Scientist: The target's chain ends in a leucine that lies right in the binding site. This is a DUF493 domain-containing protein from Bacteroidota: MEDLEALLGRLREKLSEQSWPDVYFFKFIVPTDNEKIGMIYAMFDDSADIQMHESKSNKYTSVSIKTVMIDVESILDIYRKASKIEGIISL

The starting binder is a nanobody, numbered sequentially along its chain: QVQLVESGGGLVQPGGRLRLSCAASGFTSNNVFVQWYRQSPGTERELVAAIFLSSGTADYGDSVKGRFTISRDNAKTTVYLEMNSLKPEDTATYYCSALFFLNRYWGRGTQVTVSS

How do they meet?

Colleague: The binder's CDR3 loop touches that leucine, Leu91, and the target's helices. CDR2 lies over target Pro31 and Tyr60, while CDR1 reaches Ile89 and the target's first residues. All structures and binding effects here are computed, not measured, and may be mistaken.

Scientist: What does methionine in place of Phe33 do?

Colleague: This CDR1 phenylalanine rests against target Ile29, Tyr60 and Ile89. The candidate is predicted to bind far more tightly and becomes the best design so far. Methionine keeps the latter two contacts, and binder Leu99 also reaches target Ile89. A flexible chain may let the surfaces settle together better than a ring does.

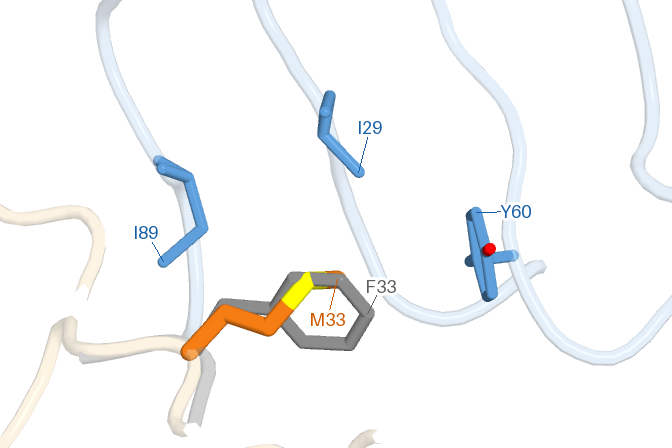
Methionine (orange) in place of binder Phe33 (gray), with target Ile29, Tyr60 and Ile89 (blue). The close-ups each come from a single predicted structure, whose polar contacts are dashed; the description keeps to bonds found in a majority of the models.

Scientist: And aspartate in place of Ser55, in CDR2?

Colleague: The serine only grazes target Pro31. Predicted binding is tighter, so the mutation stays. Both Asp55 and binder Thr57 now lean on that proline, suggesting a better-seated loop.

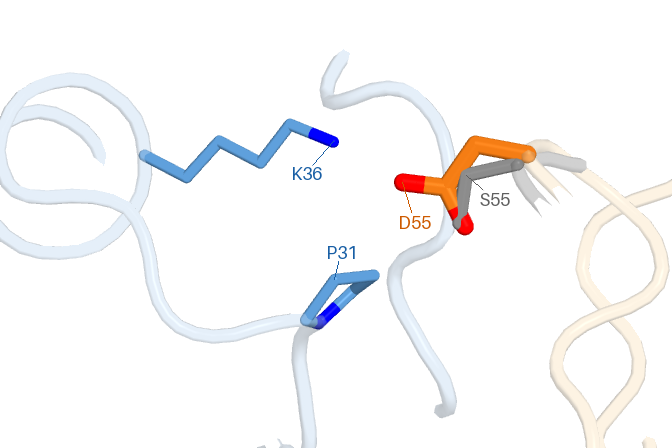
Aspartate in place of binder Ser55, with target Pro31 and Lys36.

Scientist: What about serine in place of Leu102?

Colleague: This CDR3 leucine nestles among target Leu11, Tyr79, Ser90 and Leu91, with a backbone hydrogen bond to Ser90. The candidate is predicted to bind more weakly and is dropped. Serine retains the bond but packs only against Leu91, probably leaving a hydrophobic hollow unfilled.

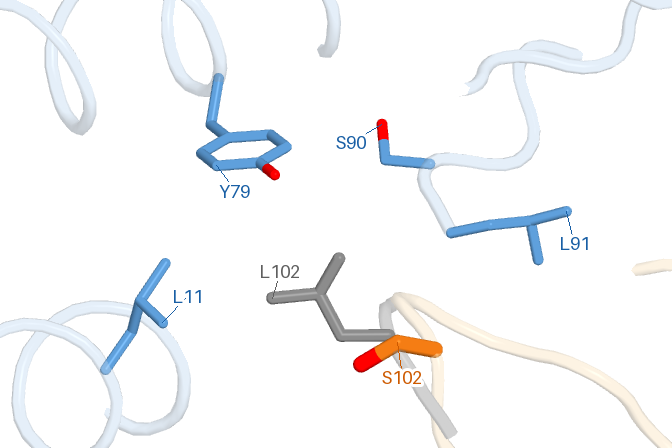
Serine in place of binder Leu102, with target Leu11, Tyr79, Ser90 and Leu91.

Scientist: Suppose serine in place of Asp55 comes with glycine in place of Phe101.

Colleague: The aspartate touches target Pro31, and the CDR3 phenylalanine spans target Leu4, Leu7, Leu8, Tyr79 and Ser90. Much weaker binding is predicted, so neither mutation stays. Both replacements merely brush the target. Losing the ring's hydrophobic contact probably hurts, though the pair also undoes the earlier gain at position 55.

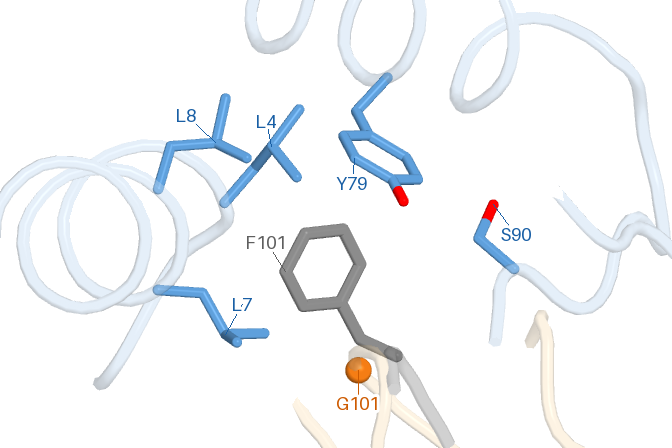
Glycine in place of binder Phe101, with target Leu4, Leu7, Leu8, Tyr79 and Ser90.

Scientist: How does tyrosine in place of Asp55 fare?

Colleague: Again the aspartate starts against target Pro31. This candidate is predicted to bind far more weakly and is set aside. Tyrosine hydrogen-bonds to target Lys36 and touches Glu86 and Gly87, but leaves Pro31, as does binder Thr57. The bulky ring may unseat the loop.

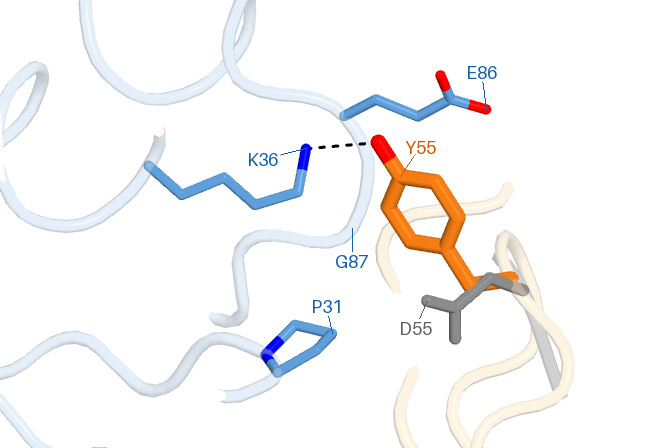
Tyrosine in place of binder Asp55, with target Pro31, Lys36, Glu86 and Gly87.

Scientist: And phenylalanine in place of Leu102?

Colleague: Leucine occupies the space between target Leu11, Tyr79, Ser90 and Leu91. Predicted binding weakens sharply, so leucine remains. The ring keeps most contacts, but binder Leu99 loses target Leu91 and binder Asp59 loses target Tyr60. Perhaps it is too large to fit without shifting the binder.

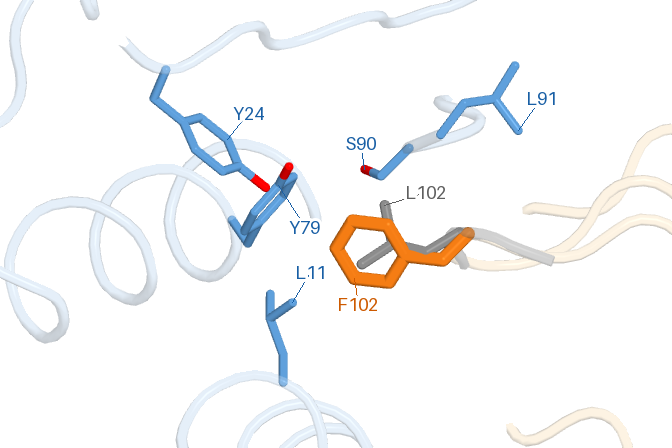
Phenylalanine in place of binder Leu102, with target Leu11, Tyr79, Ser90 and Leu91.

Scientist: What of serine in place of Thr28, plus glutamine in place of Arg104?

Colleague: The CDR1 threonine touches target Glu2, while the CDR3 arginine has no lasting target contact. The pair is predicted to bind more tightly, and both carry forward. Serine meets target Met1 and hydrogen-bonds to the backbone of Glu2, while glutamine remains without a steady partner. Either mutation could be responsible.

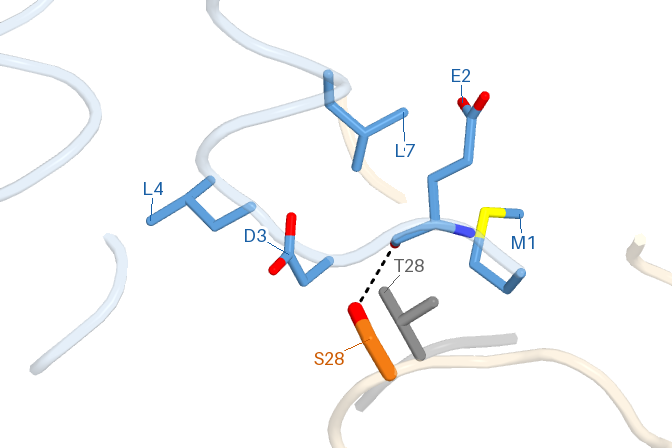
Serine in place of binder Thr28, with target Met1, Glu2 and Asp3.

Scientist: What happens with proline in place of Leu99?

Colleague: That CDR3 leucine lies against target Leu91. The prediction is weaker binding, and the mutation is discarded. Proline touches both Leu91 and Ile89 on the target, so contacts don't explain the loss. Its constrained backbone might strain the loop.

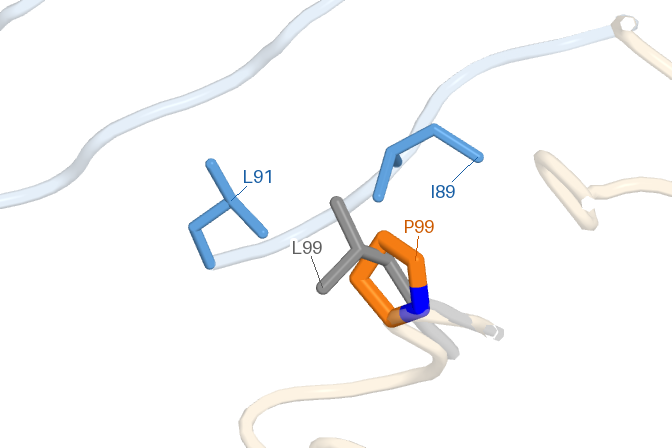
Proline in place of binder Leu99, with target Ile89 and Leu91.

Scientist: And tyrosine in place of Phe52?

Colleague: This CDR2 ring sits among target Ile29, Val30, Pro31, Tyr60 and Ile89. The candidate is predicted to bind much more weakly, so phenylalanine stays. Tyrosine hydrogen-bonds to the backbone of target Val30 but loses Ile29, and binder Met33 and Asp55 lose their packing. Accommodating a hydroxyl in this largely nonpolar patch probably displaces the neighbors.

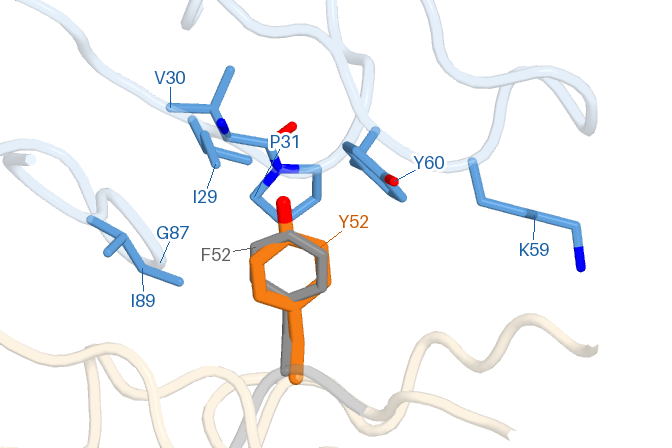
Tyrosine in place of binder Phe52, with target Ile29, Val30, Pro31, Tyr60 and Ile89.

Scientist: How about alanine in place of Ser28, with tyrosine in place of Phe101?

Colleague: The serine engages target Met1 and Glu2, and the phenylalanine covers target Leu4, Leu7, Leu8 and Tyr79. Together the mutations weaken predicted binding, and neither is kept. Alanine still bonds to Glu2 through its backbone, while tyrosine trades Leu8 and Tyr79 for target Ser83. A polar tip may suit that patch poorly, but the two effects can't be separated.

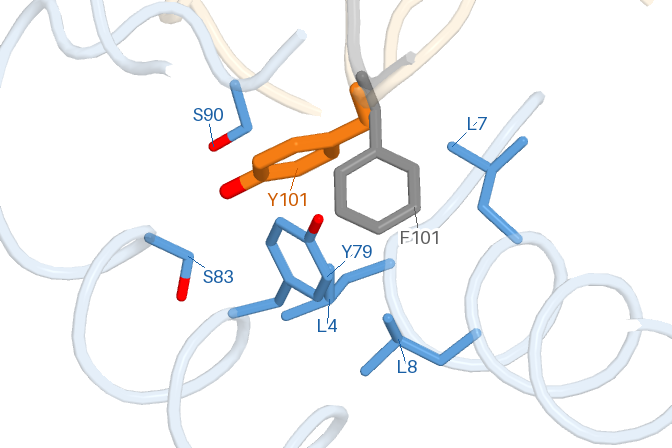
Tyrosine in place of binder Phe101, with target Leu4, Leu7, Leu8, Tyr79 and Ser83.

Scientist: What does tyrosine in place of Ser54 do?

Colleague: This CDR2 serine skims target Pro31, Glu86 and Gly87. The candidate is predicted to bind more weakly and goes no further. Tyrosine hydrogen-bonds to Glu86 and rests on Gly87, but binder Asp55 comes off target Pro31, which may outweigh those gains.

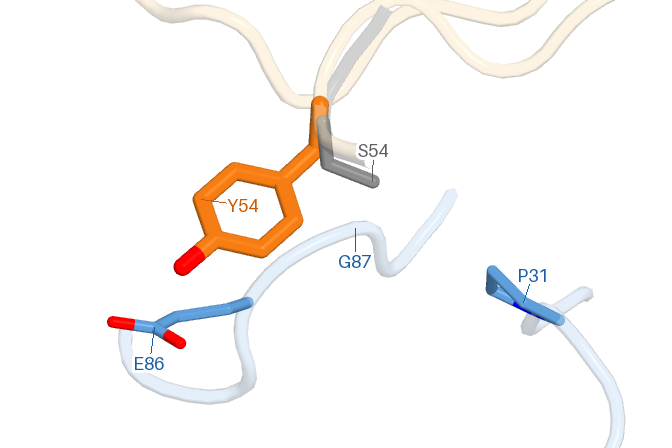
Tyrosine in place of binder Ser54, with target Pro31, Glu86 and Gly87.

Scientist: And methionine in place of Tyr105?

Colleague: This CDR3 tyrosine has no persistent contact with the target. Binding is predicted to weaken, so it stays as tyrosine. Methionine has none either, but binder Phe100 slips off target Leu7, among other shifts. The tyrosine may support the loop's shape.

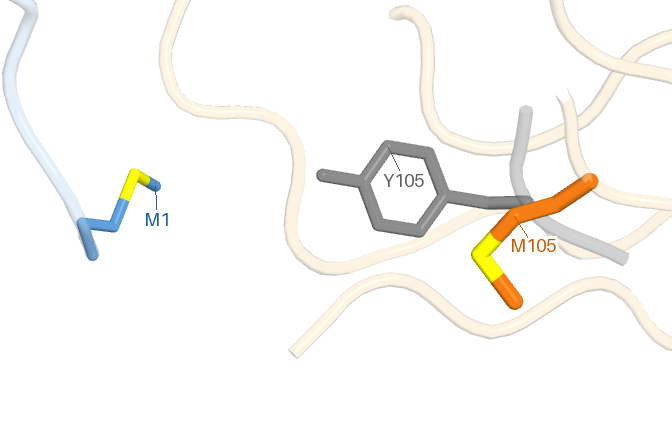
Methionine in place of binder Tyr105, with target Met1.

Scientist: What about leucine in place of Phe100 itself?

Colleague: Its ring reaches from CDR3 to target Leu7. This candidate is predicted to bind more weakly and is dropped. Leucine only glances off target Ile89, Ser90 and Leu91, apparently lacking the reach to cover the helix.

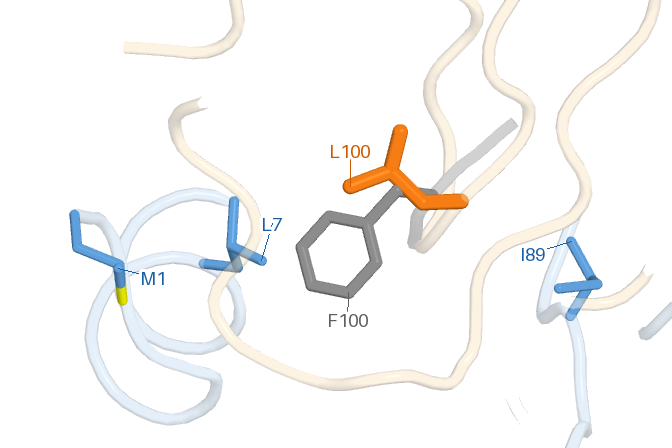
Leucine in place of binder Phe100, with target Met1, Leu7 and Ile89.

Scientist: Suppose serine in place of Asp55 accompanies leucine in place of Phe101.

Colleague: The aspartate meets target Pro31, and the ring meets target Leu4, Leu7, Leu8 and Tyr79. Weaker binding is predicted, and both mutations are left behind. Serine scarcely reaches Pro31, while leucine gains target Asp3 but misses Leu8 and Tyr79. Serine was already less favored here, so leucine's share is uncertain.

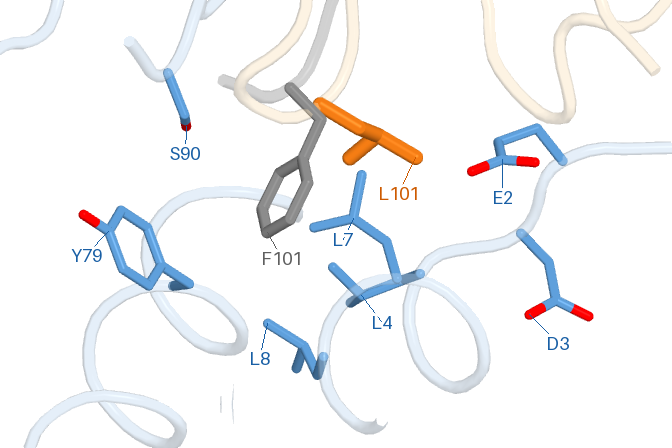
Leucine in place of binder Phe101, with target Asp3, Leu4, Leu7, Leu8 and Tyr79.

Scientist: And leucine in place of Met33?

Colleague: In the best design so far, methionine rests on target Ile89. Predicted binding is essentially unchanged, and methionine is retained. Leucine makes the same contact, suggesting that either medium-sized hydrophobic chain fits.

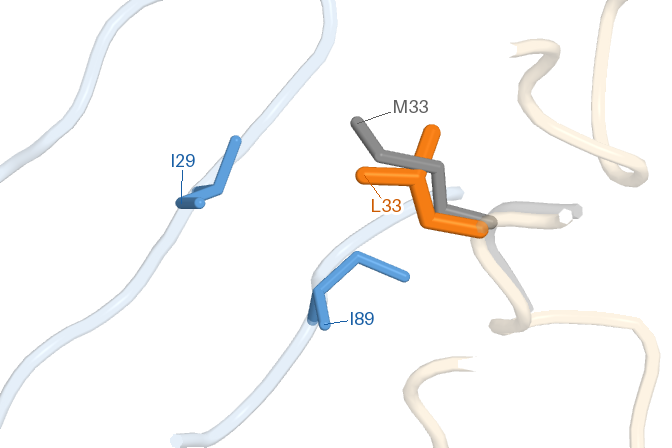
Leucine in place of binder Met33, with target Ile29 and Ile89.

Scientist: What comes of tyrosine in place of both Val32 and Phe52?

Colleague: The CDR1 valine grazes target Ile89, and the phenylalanine fills the patch around target Ile29, Pro31 and Tyr60. The candidate is predicted to bind far more weakly and is discarded. Binder Tyr32 adds little contact, Tyr52 bonds to the backbone of target Ile29, and binder Asn31 loses its hydrogen bonds to target Ser83 and Gly87. Tyr52 alone was very costly, so it could account for this.

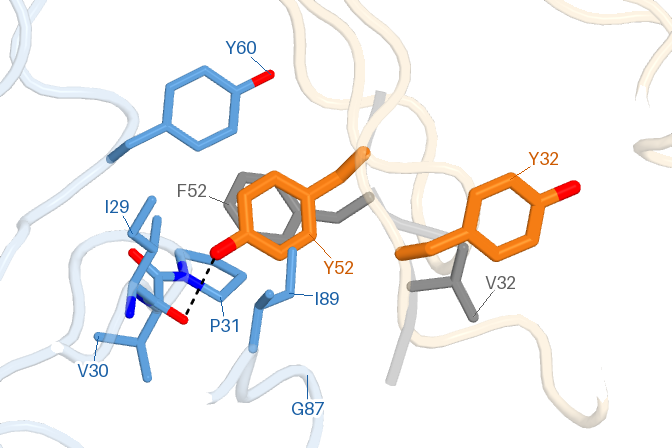
Tyrosines in place of binder Val32 and Phe52, with target Ile29, Pro31, Tyr60, Gly87 and Ile89.

Scientist: And tryptophan in place of Asp55, with tyrosine in place of Leu102?

Colleague: The aspartate touches target Pro31, and the leucine touches target Leu11, Tyr79, Ser90 and Leu91. Predicted binding falls steeply, so neither mutation stays. Tryptophan spreads across target Pro31, Lys36 and Glu86, binder Thr57 loses Pro31, and the new tyrosine misses target Tyr79. Excess bulk at either position is plausible, given the earlier single mutations.

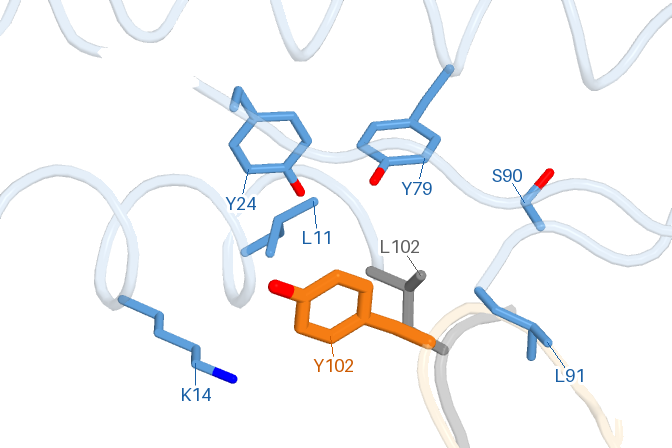
Tyrosine in place of binder Leu102, with target Leu11, Tyr79, Ser90 and Leu91.

Scientist: Which design comes out best overall?

Colleague: The one with methionine in place of Phe33, aspartate in place of Ser55, serine in place of Thr28 and glutamine in place of Arg104. It is predicted to bind far more tightly than the start, with a confidently modelled interface: QVQLVESGGGLVQPGGRLRLSCAASGFSSNNVMVQWYRQSPGTERELVAAIFLSDGTADYGDSVKGRFTISRDNAKTTVYLEMNSLKPEDTATYYCSALFFLNQYWGRGTQVTVSS

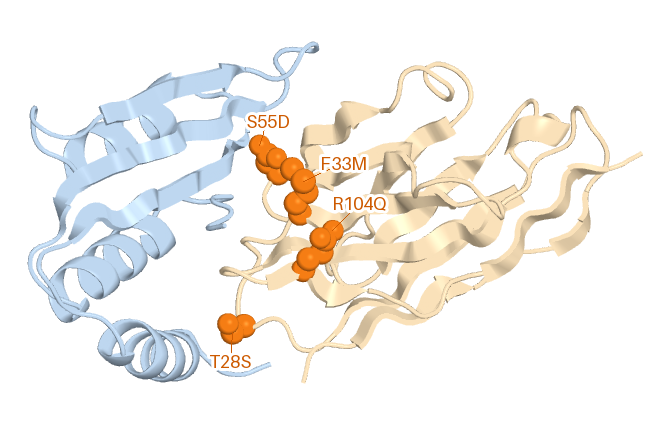
The final complex, with the target pale blue, the binder pale orange and the mutated side chains as orange spheres.

Scientist: So what does this target want from a binder?

Colleague: The predictions favor closely fitted hydrophobic side chains on two patches. On the helical side, binder Phe100 and Phe101 cover the target's leucines, and binder Leu102 fits beside target Tyr79 while bonding to the backbone of Ser90. On the other, binder Phe52 sits against target Ile29, Pro31 and Tyr60, with methionine or leucine at binder position 33 against target Ile89.

Around these, they favor compact polar binder residues: Ser28 and Asn31 bonding to the target's backbone, and Asp55 against its Pro31. They disfavor large rings at binder positions 54, 55 and 102, serine at 102, tyrosine at 52, proline at 99 and methionine at 105. An added hydrogen bond does not appear to repay disturbed packing here.